Designing an antibody Fv against a DUF1272 domain-containing protein

The starting design is an antibody Fv whose VH and VL chains sit mainly against loops of the target, a DUF1272 domain-containing protein.

Target sequence: MLQLRPNCECCDRDLPPEARDAMICTFECTFCADCSETRFKGACPNCGGELVRRPIRPADKLKKYPPSQDRIRKPHPECAAA

Starting design: VH: EVQLVQSGPELKKPGASVKVSCKASGYDFIAYLMNWVRQAPGQGLEWMGWINTLNGKPTYADDFKGRFVFSLDTSVSTAYLQISSLKAEDTAVYYCERLPSSSNWGQGTLVTVSS VL: DIQVTQSPSSLSASVGDRVTITCITSTDIGHLLNWYQQKPGKVPKLLISGASRLQPGVPSRFSGSGSGTDFTLTISSLQPEDVATYYCLQDYSLTFTFGQGTKVEIK

Folding the sequences together gives this model.
């Protein structure tokens, strides 16, 4: 089941389940659209694969299938202030 | 339940090598980086480096570039620390830690280097 | 590398006292500082991540504050079980840095 991670791995910005600007790779590494575009040029810094818009889980399904509570923040060279 | 189980204590002579294992369970191993942390007897925590568990790329603190090698076996969700050319000052407890933002620690592995 | 200066190196206080531990970083790290507790003979345990985010199961007498370069861990009312060494860790940069530690004892 798709893991809805609570934050951008790069900048730590909150990405709630309803966010329209959360981007994911095939391994579900999660970034905000701004970091994806400006820092990584649409490629996941972990696997090199494409970053695509995360699907929004319907509100009634979130009650039974809640989002992840685990914040994952990893340092990447591209995340440091330019 | 998240668990990090490390290999048992090691007694080594100077010049030998050691390989410490850290077996992870209860979570998606490749989603979380793995830190290695050293604590010499009576001393503070010392960050050694981390390894990206998805792509296998290590990052070492300056003092740990050389004789210290991080590696993985993702098929068994295990991280490894290898120390070559052991010196007496390598005597310490070595911990693995899952990334700081969602931290879990191994129980530590005492490595004793004595002539 | 980012330098982290933790103070004090040790302190002794009475049960019920307010205890404050400080970490100062050599550069602005935003909120990316974590606090760990290590009780004697035990493995370290995360108390607070992201400067102020209290971890599950950690008593509410622990709090963290600060951003940029100045960070504080506060124990509002020291208890006997809080005897430990406390460490901060910056995880902003590619190379992480622990503070030197603060040993907390009861008078």
């Amino acid at each position: 089941m798709l893991q809805l991670r609570p934050n951008c791995e790069c900048c730590d910005r909150d990405l709630p389940p309803e966010a329209r600007d959360a981007m994911i790779c095939t391994f579900e590494c999660t970034f905000c659209a701004d970091c994806s575009e400006t820092r990584f040029k649409g490629a996941c810094p972990n696997c090199g694969g494409e970053l695509v818009r995360r699907p929004i889980r319907p509100a009634d399904k979130l009650k039974k299938y809640p989002p992840s509570q685990d914040r994952i923040r990893k340092p990447h060279p591209e995340c440091a202030a330019a | 339940e998240v668990q990090l189980v490390q290999s048992g204590p090691e007694l080594k002579k100077p010049g030998a090598s050691v390989k410490v294992s850290c077996k992870a369970s209860g979570y998606d191993f490749i989603a979380y980086l793995m830190n290695w942390v050293r604590q010499a007897p009576g001393q503070g925590l010392e960050w050694m480096g981390w390894i990206n568990t998805l792509n296998g790329k290590p990052t070492y603190a300056d003092d740990f570039k050389g004789r210290f090698v991080f590696s993985l076996d993702t098929s068994v969700s295990t991280a490894y620390l290898q120390i070559s050319s052991l010196k007496a000052e390598d005597t310490a407890v070595y911990y693995c830690e899952r990334l700081p933002s969602s931290s879990n620690w191994g129980q530590g592995t005492l490595v004793t280097v004595s002539s | 590398d980012i330098q982290v200066t933790q103070s004090p190196s040790s302190l002794s206080a009475s049960v019920g006292d307010r205890v404050t531990i400080t970490c100062i970083t050599s550069t602005d790290i935003g909120h990316l500082l974590n606090w760990y507790q290590q009780k004697p003979g035990k493995v370290p345990k995360l108390l607070i991540s992201g400067a102020s985010r209290l971890q599950p199961g950690v008593p509410s007498r622990f709090s963290g504050s600060g951003s940029g370069t100045d960070f504080t861990l506060t124990i509002s009312s020291l208890q006997p079980e809080d005897v430990a060494t406390y460490y901060c860790l910056q995880d902003y940069s590619l190379t992480f840095t622990f503070g030197q530690g603060t040993k907390v004892e009861i008078k």

Numbering runs sequentially along each chain rather than by an antibody scheme. Binder residues are marked VH or VL, and all others are the target's. Both chains hold the target loop from Asp70 to Pro77, while CDR-H2 covers a patch around Phe27 and Asn46 and CDR-L1 reaches Asp12. All structures and binding changes here are computed predictions, with no measurement to confirm them. Each round makes replacements in the incumbent, the best design so far.

1. VH Ile30 rests on Phe27, and VH Tyr32 hydrogen-bonds to Asp70 and lies against Ile72. What comes of VH Ile30 to Leu with VH Tyr32 to Val? Result: The variant scores about level with the incumbent, which stays. VH Leu30 only grazes Lys74, while VH Val32 keeps Ile72 and makes a backbone hydrogen bond to Lys74. VH Arg98 and VH Ser102 take up Asp70, perhaps offsetting the lost tyrosine bond.

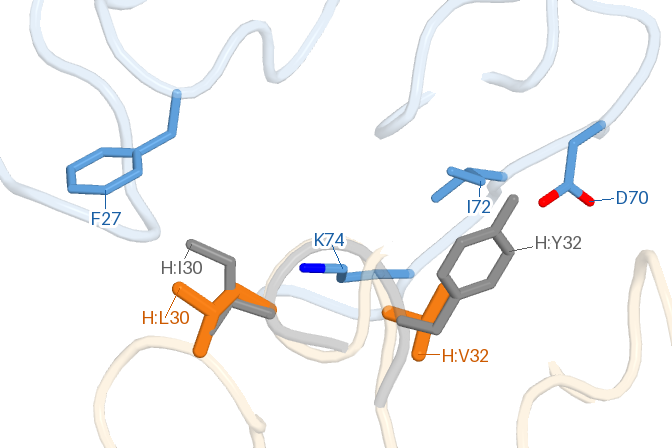
VH Tyr32 to Val and VH Ile30 to Leu, with old side chains gray, new ones orange, and target Phe27, Asp70, Ile72 and Lys74 blue. Each close-up shows one of several predicted models, with close polar atoms joined by dashes; a bond that most other predictions lack is treated as absent in the text.

2. VH Tyr32 bonds to Asp70 and shares Ile72 with VH Leu99. How do VH Tyr32 to Trp and VH Leu99 to Glu fare? Result: The calculation disfavors the pair. The tryptophan covers Asp70 through Ile72 without the hydrogen bond, and the glutamate touches Ile72 and bonds to the Arg73 backbone. VL Asp91 gains a salt bridge to Arg73, but VL Leu94 leaves Pro75 and His76. Placing a charge against nonpolar Ile72 may be costly.

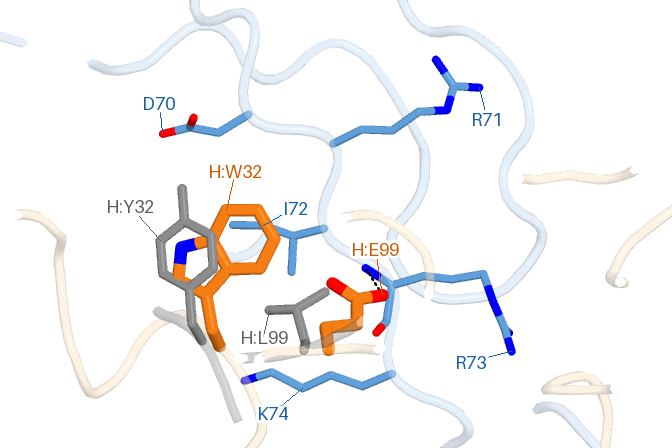
VH Tyr32 to Trp and VH Leu99 to Glu, beside target Asp70 through Lys74.

3. VH Ser102 brushes Asp70 and Arg71, and VL Leu32 brushes Asp12 and Arg73. What follows from VH Ser102 to Lys with VL Leu32 to Gln? Result: This design scores below the incumbent. The lysine forms a salt bridge with Asp70 and the glutamine hydrogen-bonds to Arg73. However, VL Asp91 loses its backbone bond to Arg73, which may outweigh those gains.

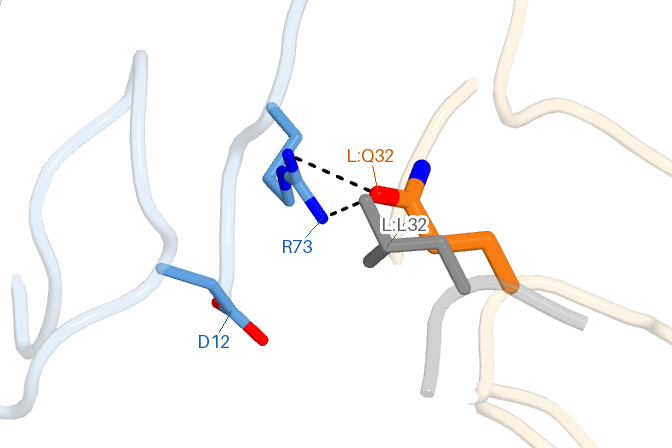
VL Leu32 to Gln, with target Asp12 and Arg73.

4. VH Leu54 nestles against Phe27, Asn46 and Cys47, while VL Leu32 lightly meets Asp12 and Arg73. What about VH Leu54 to Glu with VL Leu32 to Arg? Result: These replacements are expected to hurt badly. No reliable bound arrangement emerges, so the new contacts are unknown. Glutamate probably suits the largely nonpolar Phe27 patch poorly, and arginine could repel Arg73.

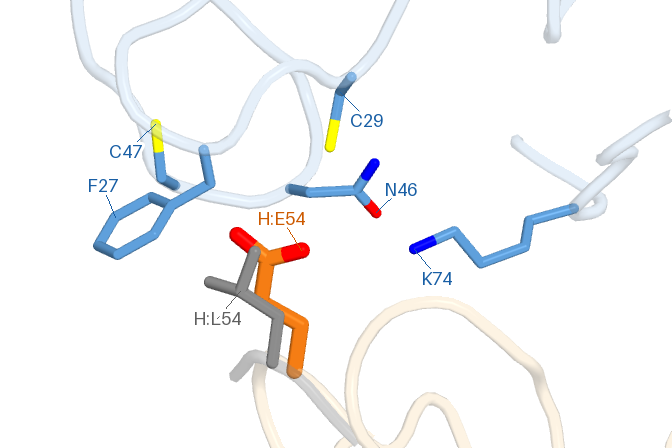
VH Leu54 to Glu, near target Phe27, Cys29, Asn46 and Cys47.

5. VH Tyr32 engages Asp70 and Ile72, and VL Asp91 bonds through its backbone to Arg73. How does VH Tyr32 to Leu with VL Asp91 to Tyr compare? Result: It is disfavored by the calculation. The leucine touches Ile72 and the new tyrosine leans on Arg73, but neither keeps its predecessor's hydrogen bond. A salt bridge gained between VH Arg98 and Asp70 apparently does not compensate.

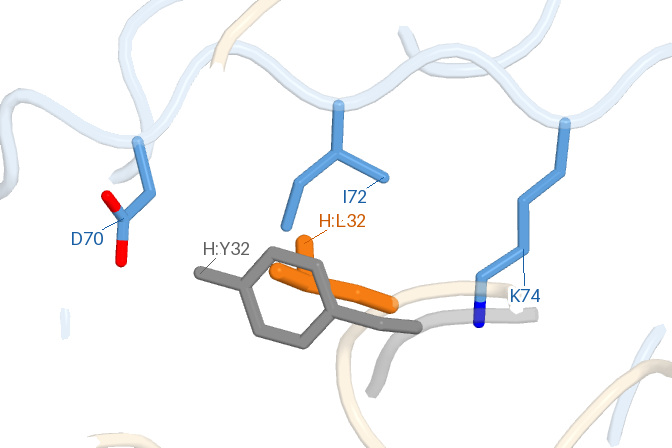
VH Tyr32 to Leu, with target Asp70, Ile72 and Lys74.

6. VH Asn55 hydrogen-bonds to the Asn46 backbone, and VL Arg53 lies against the similarly charged Arg71. What is the effect of VH Asn55 to His with VL Arg53 to Asn? Result: The variant scores far below the incumbent and cannot be placed dependably on the target. Any relief of repulsion seems insufficient, and histidine may fail to reproduce the bond to Asn46, but either replacement could be responsible.

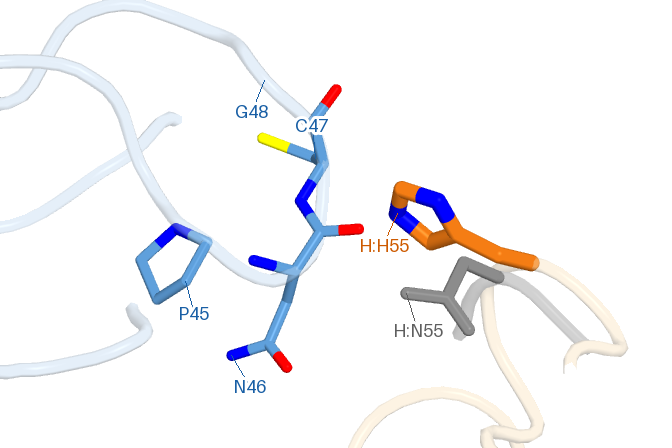
VH Asn55 to His, overlaid on the earlier design's pose beside target Pro45 through Gly48.

7. VH Asp28 grazes Arg5, and VL Asp91 has its backbone bond to Arg73. How do VH Asp28 to Ser and VL Asp91 to Glu perform? Result: The calculation strongly disfavors them, and the binding geometry is too uncertain to show why. Lost charge near Arg5 and a longer acid near Arg73 are both possible causes.

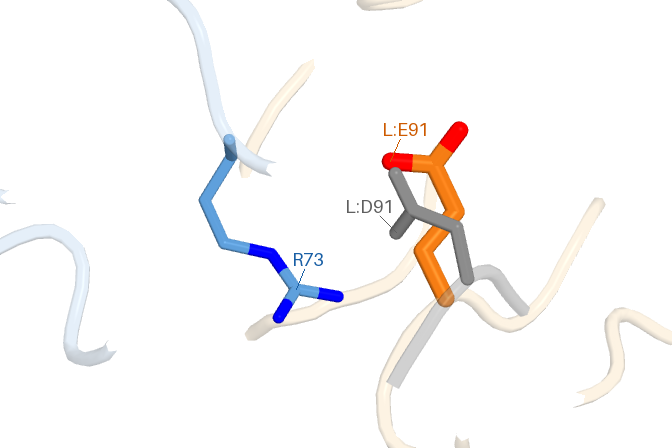
VL Asp91 to Glu, overlaid on the earlier design's pose beside target Arg73.

8. VH Leu54 covers the Phe27 patch, VH Pro100 has no lasting contact, and VL Tyr92 skims Arg73, Pro75 and Ala81. What happens with VH Leu54 to Met, VH Pro100 to Ser and VL Tyr92 to Phe? Result: The trio is favored and forms the new incumbent. Methionine keeps the patch and adds Cys29, serine bonds to Asp70 and touches Ile72, and phenylalanine makes a backbone bond to Arg73. Elsewhere VH Trp50 gains Lys74, VH Asn55 bonds to the Pro45 backbone and VH Ser101 to Asp70, though VL Leu94 leaves Pro75 and His76. A longer nonpolar side chain and a small hydrogen-bond donor plausibly both help, but their shares cannot be separated.

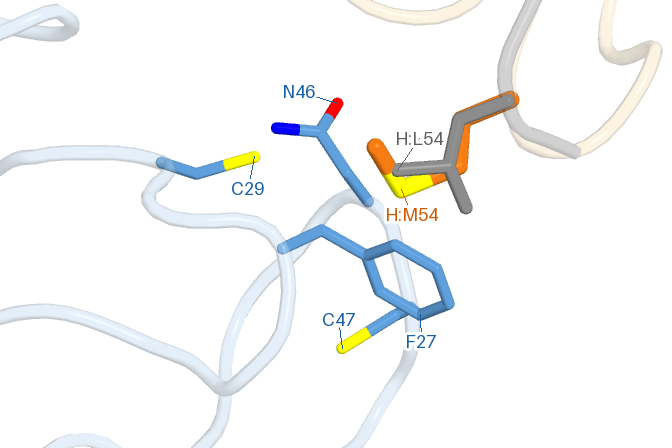
VH Leu54 to Met, with target Phe27, Cys29, Asn46 and Cys47.

9. VH Ser100 now meets Asp70 and Ile72, and VL Phe92 bonds to Arg73. Where do VH Ser100 to Asp and VL Phe92 to Tyr lead? Result: The design scores far below the incumbent. The new aspartate sits close to Asp70, the tyrosine only skims Arg73, and the recent gains at VH Trp50, VH Asn55 and VH Ser101 vanish. Repulsion between the acids is a likely contributor.

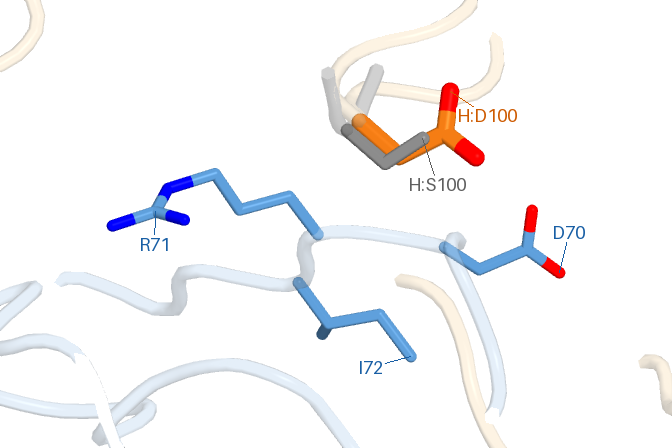
VH Ser100 to Asp, beside target Asp70, Arg71 and Ile72.

10. In the incumbent, VH Trp50 rests on Lys74 and Pro75, VL Leu32 on Asp12 and Arg73, and VL Arg53 on Arg71. What of VH Trp50 to Glu, VL Leu32 to Glu and VL Arg53 to Glu? Result: Together they are expected to hurt greatly, and no trustworthy complex is predicted. Although this target loop is rich in basic residues, added acids may be unable to replace nonpolar packing, and they could repel Asp12.

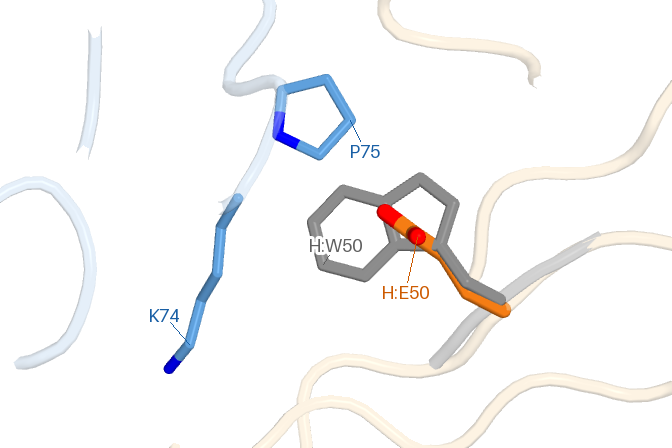
VH Trp50 to Glu, overlaid on the earlier design's pose beside target Lys74 and Pro75.

11. VH Ser100 and VH Ser101 both hydrogen-bond to Asp70, and the latter also bonds to the Arg71 backbone. How do VH Ser100 to Phe and VH Ser101 to Leu fare? Result: They are heavily disfavored. Phenylalanine lies on Arg73, leucine scarcely reaches Asp70, and the serines' hydrogen bonds are gone. This part of CDR-H3 seems to need small polar side chains.

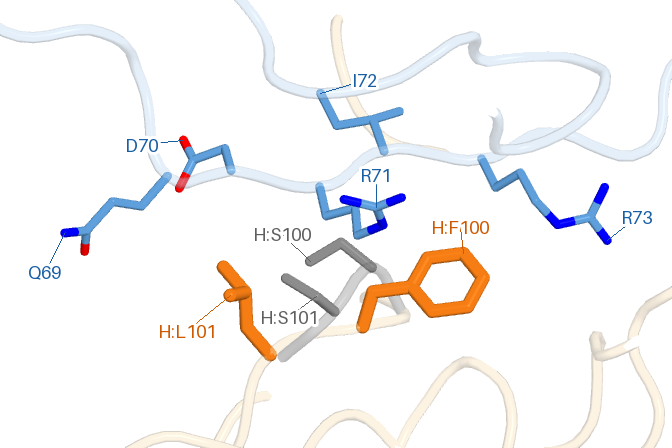
VH Ser100 to Phe and VH Ser101 to Leu, along target Gln69 through Arg73.

12. VH Asn52 hydrogen-bonds to Asn46, and VH Arg98 forms a salt bridge with Asp70. What comes of VH Asn52 to Tyr with VH Arg98 to Tyr? Result: The variant scores far below the incumbent, with no settled placement on the target. Bulky rings may disrupt both polar contacts, and neutral tyrosine cannot supply a salt bridge.

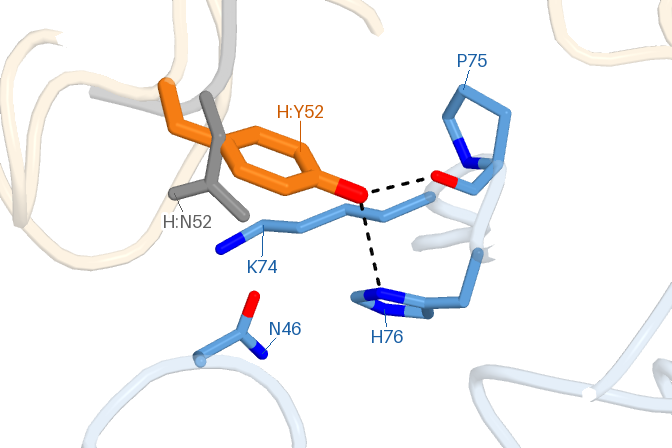
VH Asn52 to Tyr, near target Asn46, Lys74, Pro75 and His76.

13. VH Ser102 just reaches Asp70, and VL Leu32 sits against Asp12 and Arg73. How does VH Ser102 to Gln with VL Leu32 to Arg compare? Result: The calculation disfavors it by a wide margin. Glutamine rests on Asp70 and arginine bonds to the Cys10 backbone. Despite some gains elsewhere, VH Trp50 loses Lys74 and VH Asn55 loses Pro45. Giving up the leucine's packing may be the cost, consistent with rounds 3, 4 and 10, though none isolates it.

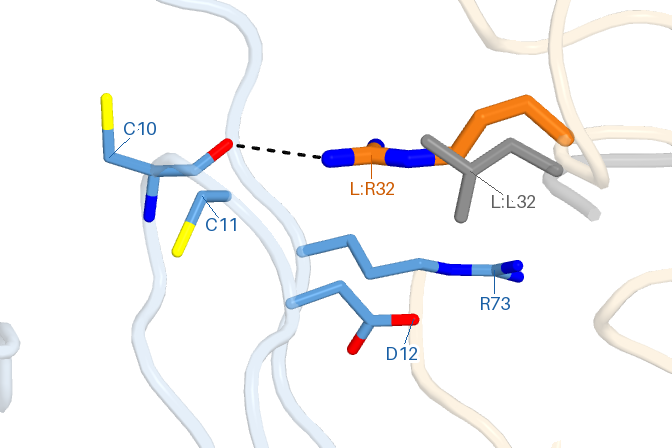
VL Leu32 to Arg, with target Cys10, Cys11, Asp12 and Arg73.

14. VH Tyr32 touches Ile72 and bonds to Asp70, which also pairs with VH Arg98. What follows from VH Tyr32 to Arg and VH Arg98 to Lys? Result: The pair is expected to hurt severely. The new arginine keeps Ile72 and forms a salt bridge to Asp70, but the lysine holds no stable contact. The bridge has merely moved, and it probably does not repay the loss of the tyrosine.

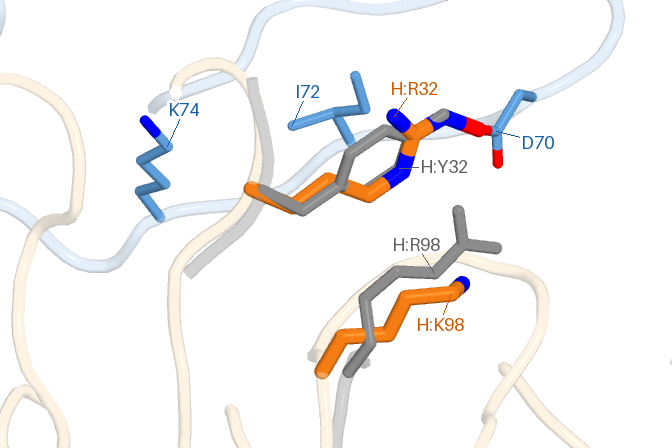
VH Tyr32 to Arg and VH Arg98 to Lys, near target Asp70, Ile72 and Lys74.

15. VH Asn52 bonds to Asn46, VL Ser93 grazes Pro75, and VL Leu94 rests on Pro77. What happens with VH Asn52 to Ser, VL Ser93 to Thr and VL Leu94 to Trp? Result: This combination scores far below the incumbent, and its position on the target is unresolved. Serine may be too short to reach Asn46, or tryptophan too large beside Pro77.

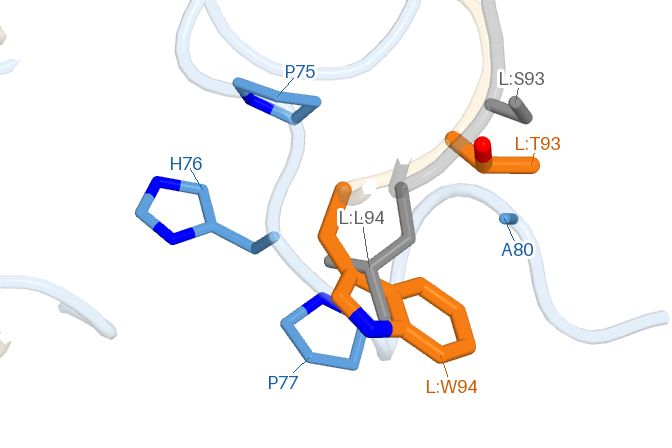
VL Leu94 to Trp and VL Ser93 to Thr, beside target Pro75, His76, Pro77 and Ala80.

16. Neither VH Leu99 nor VL Gly30 keeps a consistent target contact in the incumbent. What is the effect of VH Leu99 to Tyr with VL Gly30 to Arg? Result: The variant scores above the incumbent and takes its place. Arginine hydrogen-bonds to the Cys11 backbone, while tyrosine only brushes Arg73. VL Asp91 gains a salt bridge to Arg73, and VH Trp50 loses Lys74. The long reach to Cys11 may help; the bridge alone seems insufficient, since it also appears in disfavored rounds 2, 11 and 13.

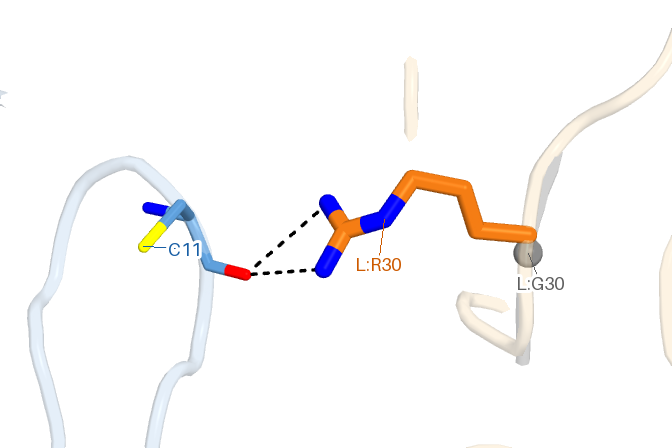
VL Gly30 to Arg, with target Cys11.

17. VH Ser102 now bonds to Asp70 through both backbone and side chain, and VL Leu94 touches Pro77. How do VH Ser102 to Arg and VL Leu94 to Glu perform? Result: They are expected to help and are carried forward. Arginine keeps the backbone bond, lies along Asp70 and hydrogen-bonds to Gln69, while glutamate stays on Pro77. VL Phe92 gains Ala80, and VH Ser101 loses its bond to Asp70. Reaching Gln69, which the earlier lysine and glutamine do not, may contribute, though the glutamate could matter too.

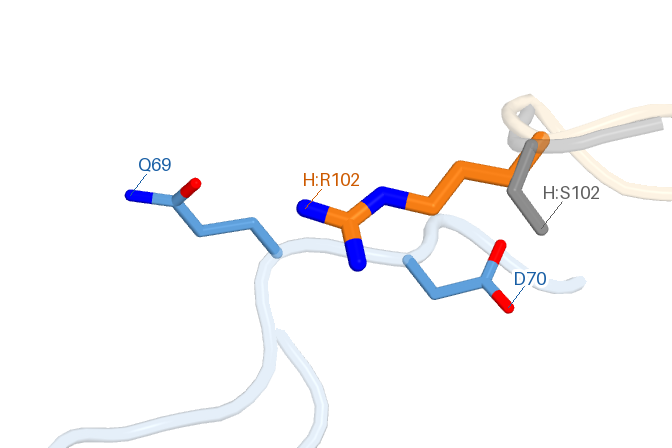
VH Ser102 to Arg, beside target Gln69 and Asp70.

18. VH Tyr99 brushes Arg73, VL Asp91 holds it by a backbone bond and a salt bridge, and VL Phe92 rests on Ala80. What about VH Tyr99 to Leu, VL Asp91 to Glu and VL Phe92 to Tyr? Result: The calculation strongly disfavors the set. Leucine still brushes Arg73, glutamate keeps only the backbone bond, and tyrosine makes just glancing contacts. VH Ser100 also leaves Ile72. As in round 7, the acid's length may matter, and round 9 likewise casts doubt on the tyrosine.

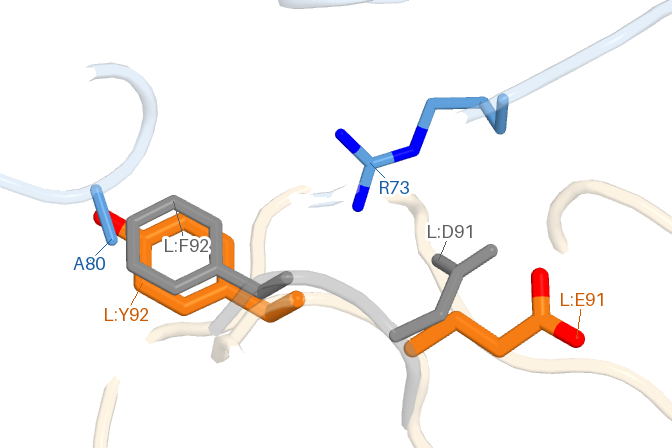
VL Phe92 to Tyr and VL Asp91 to Glu, with target Arg73 and Ala80.

The best design overall comes from round 17 and scores far above the start in predicted binding. It carries VH Leu54 to Met, VH Leu99 to Tyr, VH Pro100 to Ser, VH Ser102 to Arg, VL Gly30 to Arg, VL Tyr92 to Phe and VL Leu94 to Glu.

Final design: VH: EVQLVQSGPELKKPGASVKVSCKASGYDFIAYLMNWVRQAPGQGLEWMGWINTMNGKPTYADDFKGRFVFSLDTSVSTAYLQISSLKAEDTAVYYCERYSSRSNWGQGTLVTVSS VL: DIQVTQSPSSLSASVGDRVTITCITSTDIRHLLNWYQQKPGKVPKLLISGASRLQPGVPSRFSGSGSGTDFTLTISSLQPEDVATYYCLQDFSETFTFGQGTKVEIK

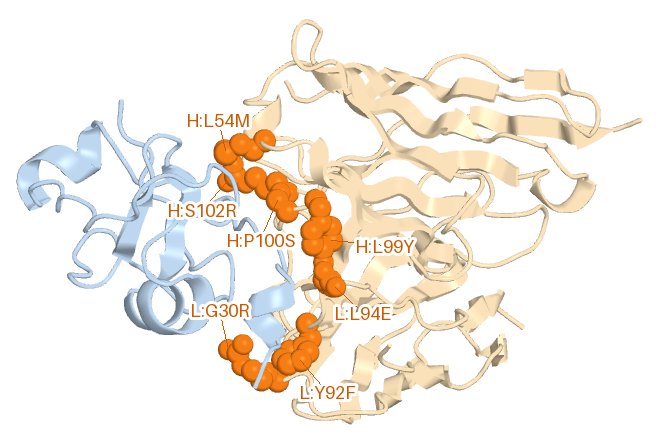
The whole final complex, with the target pale blue, the binder pale orange and side chains that differ from the start as orange spheres.

The predictions favor a binder that holds the target's Gln69 to Pro77 loop with well-placed polar groups. Around Asp70, that means an aromatic donor at VH Tyr32, a positive charge at VH Arg98, a small donor at VH Ser100 and a long one at VH Arg102, which extends to Gln69. Small VH Ser101 bonds to the Arg71 backbone, and the short acid VL Asp91 pairs with Arg73. Beyond this loop, the amides VH Asn52 and VH Asn55 hold Asn46, and VL Arg30 reaches Cys11.

The favored designs also keep nonpolar packing: flexible VH Met54 on the Phe27 patch, aromatic VH Trp50 and VL Phe96 on Pro75, and VL Leu32 against Asp12 and Arg73. The calculations argue against acids at VH 50, 54 or 100, bulky nonpolar groups at VH 100 and 101, polar or charged residues at VL 32, and larger side chains at VL 91. Because every round combines replacements, each preference for a single position remains an inference.